# A nanobody against a methionine-rich site on a lipocalin-like protein

Methionine was the signature residue of this binding site, recurring in its helices, strands and loops. The target was a lipocalin-like domain-containing protein from Microscilla, possibly a single domain of it, and the binder was a 118-residue nanobody. All structures and binding outcomes described here were computed, and none was measured.

Target sequence: MLVAFTACGGSGDPKATLTSTPWALDIDAAMKDMPKEQLEKMPKAMLEKITEGLKKTRFNFKKDGTMEMTGGPMGKSLTGSWKLSDDGKTLTMTQGEGGEAIQNKIVELSSKKLVFEADNNGKKTKAVLVPAK

Starting nanobody: QVQLQESGGGLVQAGGSLRLSCAASGTSFSIVFMGWYRQAPGKERELVAGIAPDGFIYYADSVKSRFTISRDNAKNTVYLQMNSLKPEDTAVYYCAAMFLLLLFPLYWGQGTQVTVSS

This is the structural model for those sequences.
Amino acid sequence: MLVAFTACGGSGDPKATLTSTPWALDIDAAMKDMPKEQLEKMPKAMLEKITEGLKKTRFNFKKDGTMEMTGGPMGKSLTGSWKLSDDGKTLTMTQGEGGEAIQNKIVELSSKKLVFEADNNGKKTKAVLVPAK
Amino acid sequence: QVQLQESGGGLVQAGGSLRLSCAASGTSFSIVFMGWYRQAPGKERELVAGIAPDGFIYYADSVKSRFTISRDNAKNTVYLQMNSLKPEDTAVYYCAAMFLLLLFPLYWGQGTQVTVSS
């Protein structure tokens, strides 16, 4: 029995999926995965302000390779660029012109969910996003 | 490779001042939280001052009115101005940050020692 080959570039073209909708952070998922020790070191009032700001943030990946972050905690629209690898497994993002490119592994991408992960000095970090609106 | 680099610690007499700096590098994405924690010997690490995404600023009661946190967004740098220092402020001070697309866990600096002598 062959395991079905699954690539992010199949009939659900990852570029088409990524650009199909604005994305919002799944705060409940992020909080569930956060170590309890770290949560306990953040005063509740500060944590509420952080999560309130993050819930408002929207990420829009446009077909021309630009990206926009709106509604976020900075109070203004931020622009950048993105590129998806040919195999659909690496998302490279840059904020603004001349900024550093950050490569992230796509762990999951569907019409309902986007999960990507970066490895920073052996420390893996993960973002979970869902379609906005 | 996200890195937080603290500077500005040292030895100071009670009543004196120090200014801590923390610069974030290794990512171009927006910082949604930056703060200063401290840990004295035998005590748990505590948030001393922090800046949240909407500009909300938190201070621990023990440092309110004496410490001021500020941020230079162009440099991805946060500062802690510490005035009227007391021996009780002696601790290792750690910078911590949370980034928009690199959420959870918090990223930590290596710490800088502040020692206040009487």

Numbering ran sequentially along each chain, without an antibody scheme. In the starting model, CDR1 reached from target Q95 on a strand to M46 and I50 on a helix. CDR2 lay along that helix, and the hydrophobic CDR3 met target L25, M34, F59 and M69. Each round mutated the template, meaning the best design so far.

## CDR1 and the hydrophobic stretch of CDR3

Given G26D/F104I in round 1, the model expected essentially unaltered binding, and the starting design remained the template. In CDR1, D26 put a negative charge near target E100, while in CDR3, I104 gave up the phenylalanine's packing against target M34. Binder L102 gained a contact with target T125, which may have offset these apparent liabilities.

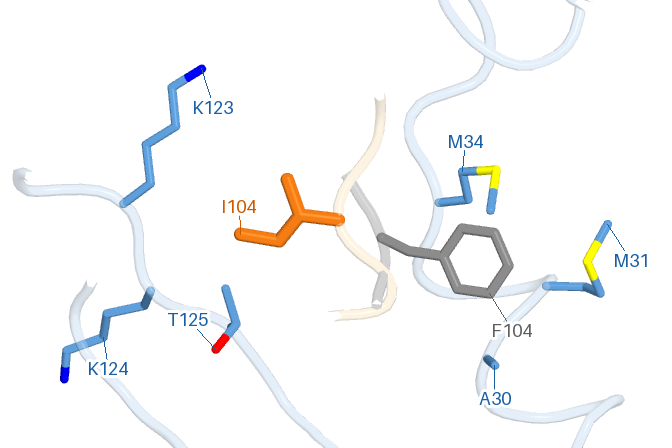
F104I is shown near target A30, M31 and M34, with the old side chain gray, the new one orange and target residues blue. Dashes in these pictures mark polar contacts in a single prediction; the discussion ignores those that don't recur across predictions.

In round 2, predicted binding strength for S30I/P105S seemed level with the template, which was retained. I30 traded the serine's hydrogen bonds to target Q95 for packing against target L78. In CDR3, S105 formed a hydrogen bond to target K123, which proline had only grazed. Gains and losses plausibly cancelled.

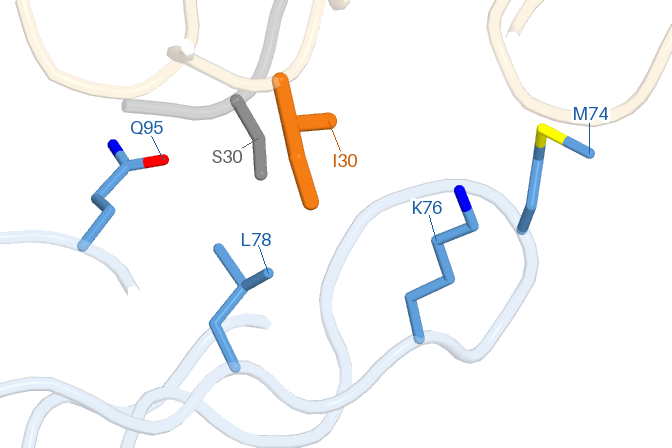
S30I is shown with target M74, L78 and Q95.

With F33Y/L100A introduced in round 3, computed affinity fell, and the pair was discarded. Y33 in CDR1 kept the phenylalanine's partners, target M42, M46 and I50, but brought a hydroxyl into nonpolar surroundings. A100 in CDR3 lost the leucine's packing against target F59 and M69. Either the added polarity or the vacated space could have been responsible.

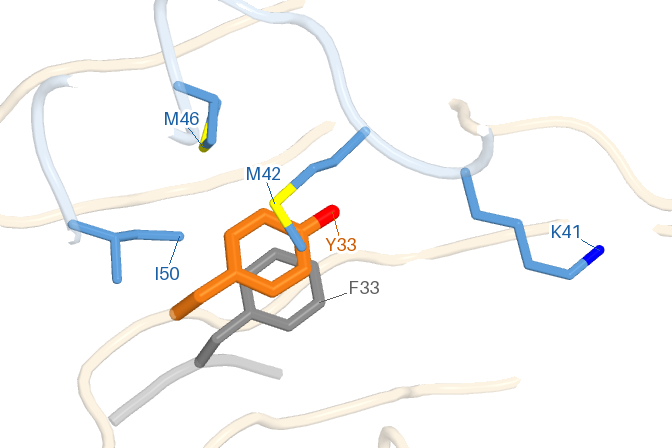
F33Y is shown beside target M42, M46 and I50.

Following L103Y/F104L in round 4, predicted binding was enhanced, and this variant became the template. Y103 kept the leucine's contact with target L25 and extended to F116 and A127 on the target's strands. L104 retained target M34 and added the helical residues A30 and L54. Shifting the aromatic ring one position along CDR3 apparently fitted this nonpolar surface better, although neither mutation was tested alone.

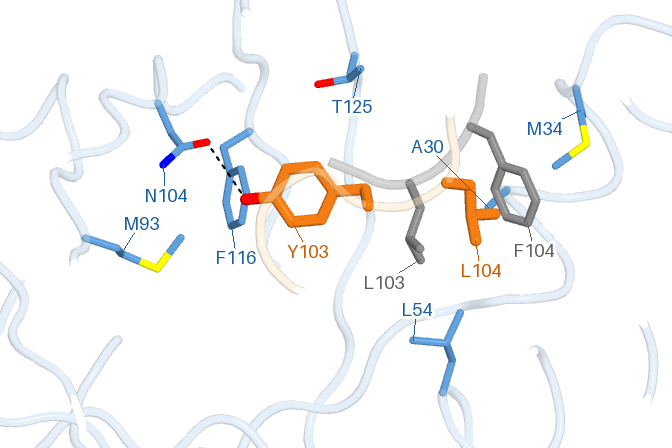
L103Y and F104L are shown among target A30, M34, L54 and F116.

In round 5, F29I/L104T was likely a large setback for binding and was dropped. In the template, binder F29 had rested against target I102, and L104 against target A30, M34 and L54. The variant could not be placed reliably, so its contacts were unknown. Smaller, β-branched side chains, one of them polar, may have weakened both patches at once.

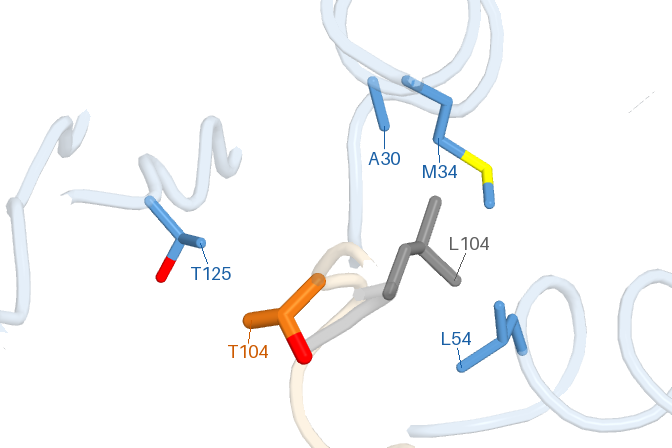
L104T is shown with target A30, M34 and L54.

Against the target, S30N/F33I in round 6 made for a far worse predicted binder, and the template stood. Within CDR1, S30 had hydrogen-bonded to target Q95, and F33 had covered target M42, M46 and I50. No dependable binding geometry emerged. Losing the broad ring was a plausible cause, since position 30 had tolerated a change earlier, but the asparagine could not be excluded.

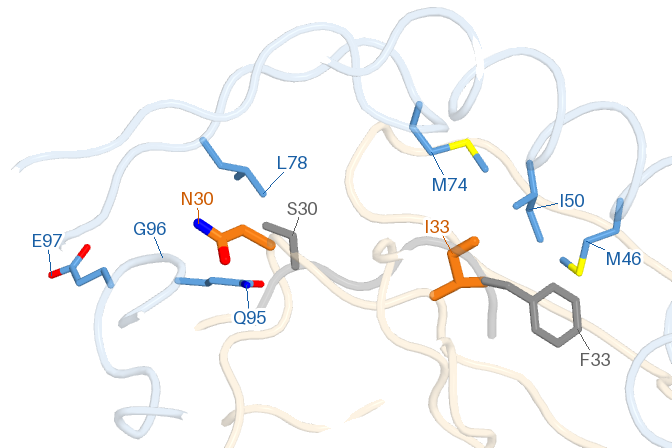
S30N and F33I are shown with target M46, I50 and Q95.

Given F29W/F33W in round 7, the model expected diminished binding, and neither tryptophan was kept. W29 left target I102 for M67, T94 and Q95, and its backbone bonded to Q95 while that of binder S30 let go. W33 merely met the same target residues as phenylalanine. The added bulk seemed to rearrange CDR1 contacts without improving the fit.

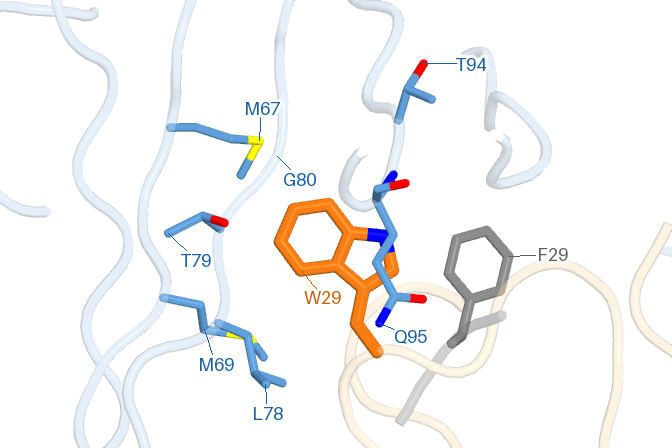
F29W is shown near target M67, T94 and Q95.

In round 8, modelled binding strength for S30L/L100G seemed lower than for the template, which stayed in place. L30 exchanged hydrogen bonds to target Q95 for packing against M69, G72, P73 and L78. G100, lacking a side chain, lost target M69, and the nanobody shifted. Neighboring L101, L102 and Y103 also lost contacts, suggesting that glycine may have loosened CDR3.

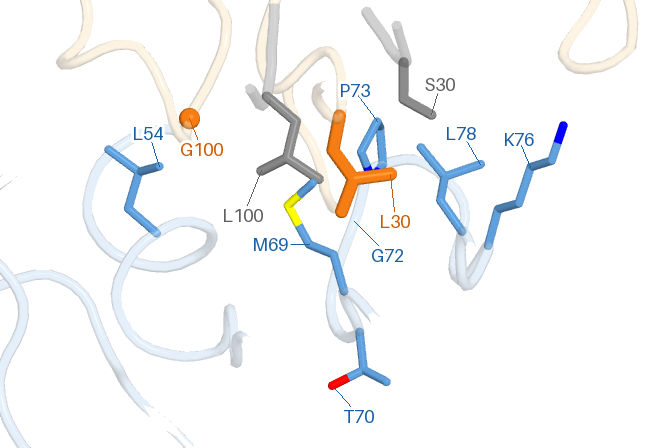
S30L and L100G are shown with target L54, M69, P73 and L78.

With G26Y/L100N introduced in round 9, predicted affinity fell, and the variant was set aside. Y26 only brushed target Q95, much as glycine had brushed E100. N100 stayed against target M69 and added a hydrogen bond to T57, but the binder moved and its S30 lost the bonds to Q95. The new bond may not have repaid the cost of removing an amide from water.

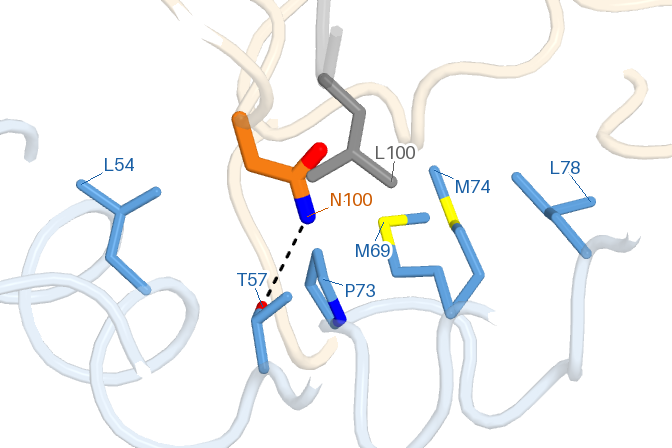
L100N is shown beside target L54, T57 and M69.

## CDR2 and the target helices

Following A52S/L104G in round 10, computed binding was reduced, so the template was kept. Position 52 in CDR2 made only glancing contact with target M46 as either alanine or serine. G104 scarcely reached target A30 and M34 and no longer met L54. Lost hydrophobic packing in CDR3 was the likelier explanation.

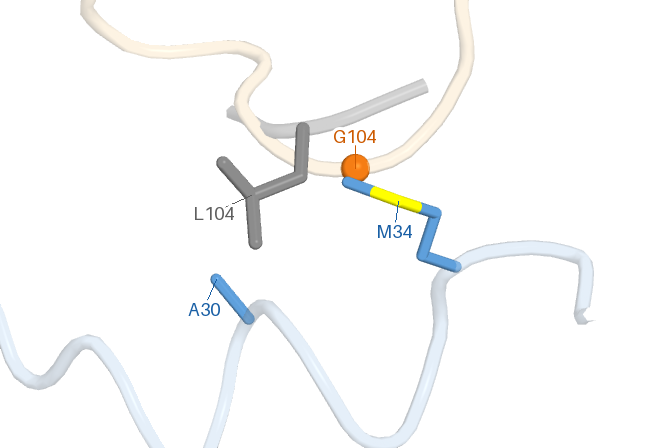
L104G is shown near target A30 and M34, with the old binder superimposed on the new pose.

In round 11, F56Q/L104Y was predicted to be a setback and was not adopted. F56 in CDR2 had lain across target A45, M46 and K49, whereas Q56 held only K49. Y104 kept only target A30 among the leucine's partners, and the binder changed position. Both replacements were more polar, which probably suited these largely nonpolar patches poorly.

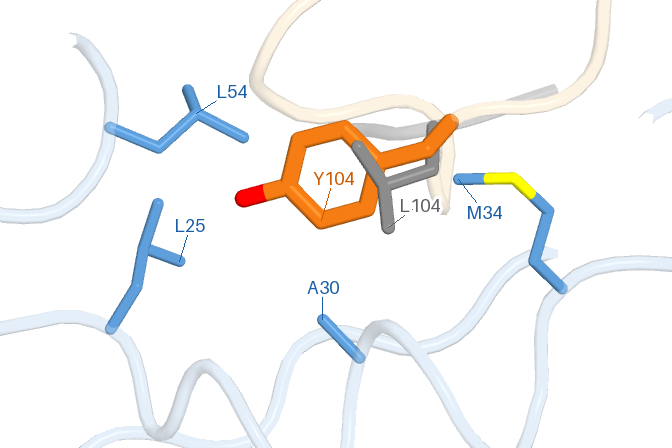
L104Y is shown among target L25, A30, M34 and L54.

In round 12, V32I/P53A made for a better predicted binder and was carried forward in a new template. I32 in CDR1 kept the valine's contact with target P73 and, being one carbon larger, also reached L54. A53 in CDR2 retained target P73 but gave up M74, and binder L100 lost its packing against target M69. Fuller packing at 32 or a freer backbone at 53 could have outweighed those losses.

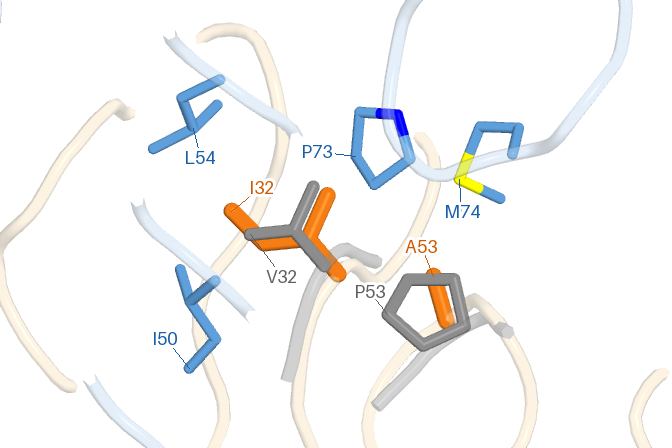
V32I and P53A are shown with target I50, L54, P73 and M74.

## The flanks of CDR3 and the aromatic contacts

Given P105S/L106W in round 13, the model expected diminished binding, and the template was unchanged. S105 lost the proline's packing against target T125. W106 lay against target P35 and M42, but the backbone hydrogen bonds that L106 had made to Q38 and K123 disappeared. The binder shifted, and a new salt bridge from framework E44 to target K41 apparently did not compensate.

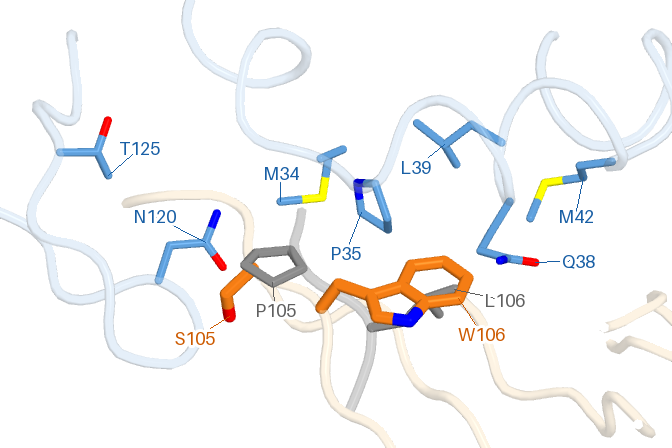
P105S and L106W are shown with target P35, Q38, M42 and T125.

In round 14, predicted binding strength for F29A/L101D seemed lower than for the template, and the pair was rejected. A29 lost the ring's packing against target Q95 and I102. D101 in CDR3 no longer met target F59 and M69, and the binder settled differently. Burying a carboxylate against such nonpolar residues is generally costly, though the shortening at 29 may have mattered too.

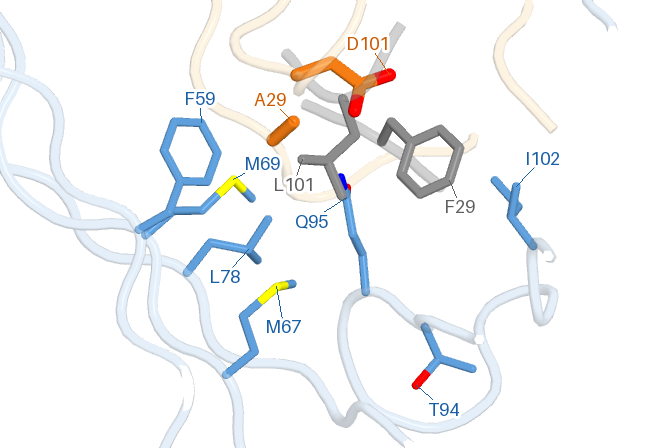
F29A and L101D are shown with target F59, M69, Q95 and I102.

With F33Y/F56Y introduced in round 15, modelled affinity fell, and both phenylalanines stayed. Y33 still met target M42, M46 and I50, and Y56 still met A45, M46 and K49. Although framework R45 lost target K41, the contacts did not readily explain the result. Partial burial of the new hydroxyls was one possibility.

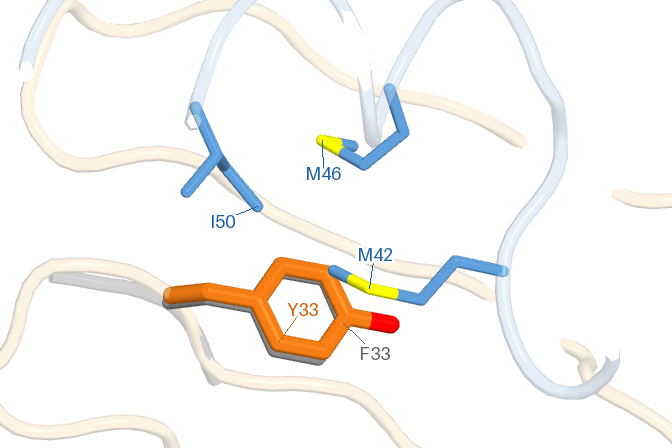
F33Y is shown against target M42, M46 and I50.

Following F33Y/L106W in round 16, predicted binding was greatly reduced, and the variant was discarded. Y33 again kept its neighbors. W106 packed against target Q38 and M42 but lacked the leucine's backbone bonds to Q38 and K123. Because round 15 shared both this template and F33Y, L106W appeared more damaging than F56Y in that background, perhaps through those missing bonds.

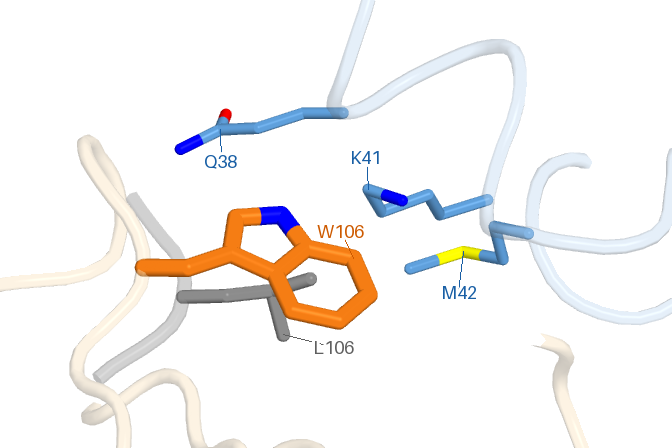
L106W is shown beside target Q38, K41 and M42.

In round 17, L102P/P105S was likely a setback for binding and was not retained. P102 lost the leucine's contact with target N120, while S105 met N120 in place of T125. The nanobody shifted, and its S30 lost a backbone bond to target Q95. Since proline restricts the backbone, relocating it may have reshaped CDR3.

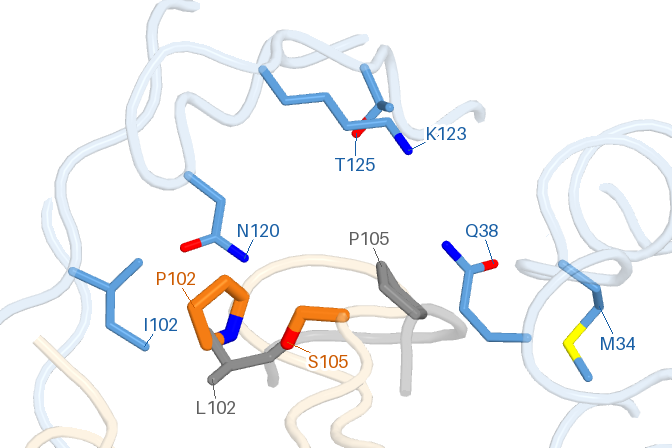
L102P and P105S are shown with target I102, N120 and T125.

In round 18, T27K/M98F made for a far worse predicted binder, and the template stood. K27 in CDR1 formed a salt bridge with target E100, which threonine had hardly reached, and F98 in CDR3 kept the methionine's contact with target I50. These local contacts did not explain so large a decline. Binder V2 and S30 lost hydrogen bonds to target N121 and Q95, respectively, hinting at strain elsewhere.

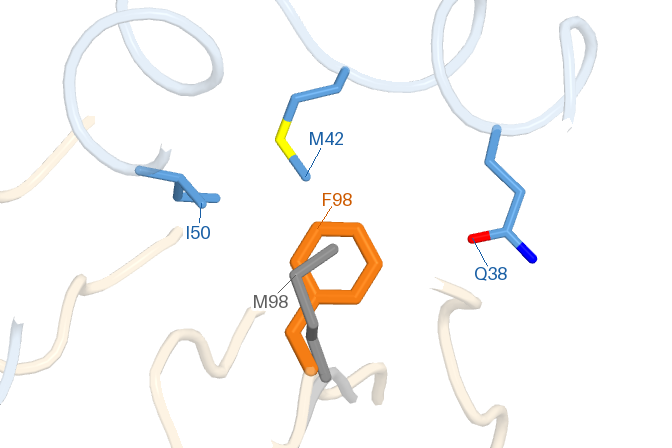
M98F is shown near target Q38, M42 and I50.

## The interface as a whole

The best design was the round 12 template, carrying V32I/P53A/L103Y/F104L. It was predicted to bind far better than the starting nanobody, and its interface was modelled with confidence.

Final nanobody: QVQLQESGGGLVQAGGSLRLSCAASGTSFSIIFMGWYRQAPGKERELVAGIAADGFIYYADSVKSRFTISRDNAKNTVYLQMNSLKPEDTAVYYCAAMFLLLYLPLYWGQGTQVTVSS

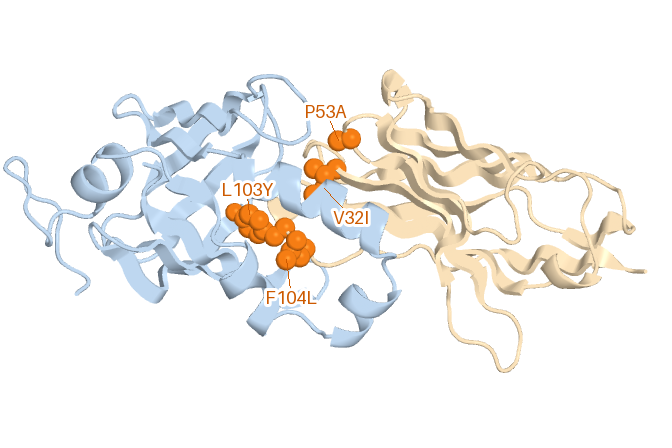
The whole final complex is shown with the target pale blue, the binder pale orange and the side chains that differ from the start as orange spheres.

The predictions favored closely fitted hydrophobic side chains, although paired mutations left each individual preference an inference. In CDR3, these were L101 against target F59 and M69, Y103 against F116 and A127, and L104 against A30 and M34. In the other loops, they favored I32 with A53 beside target P73, and phenylalanine at binder positions 29, 33 and 56, the first against target I102 and the others along the helix bearing M46. Hydrogen bonds from binder S30 to target Q95, and from the L106 backbone to target Q38 and K123, complemented this packing, though isoleucine was tolerated at 30 in one pairing.

The predictions argued against small or polar replacements at binder positions 100, 101 and 104, against every substitute tried for those phenylalanines, and against tryptophan at 106, a relocated CDR3 proline and the T27K/M98F pair. A new hydrogen bond or salt bridge was no guarantee of stronger predicted binding, which came when nonpolar packing was extended and most existing contacts survived.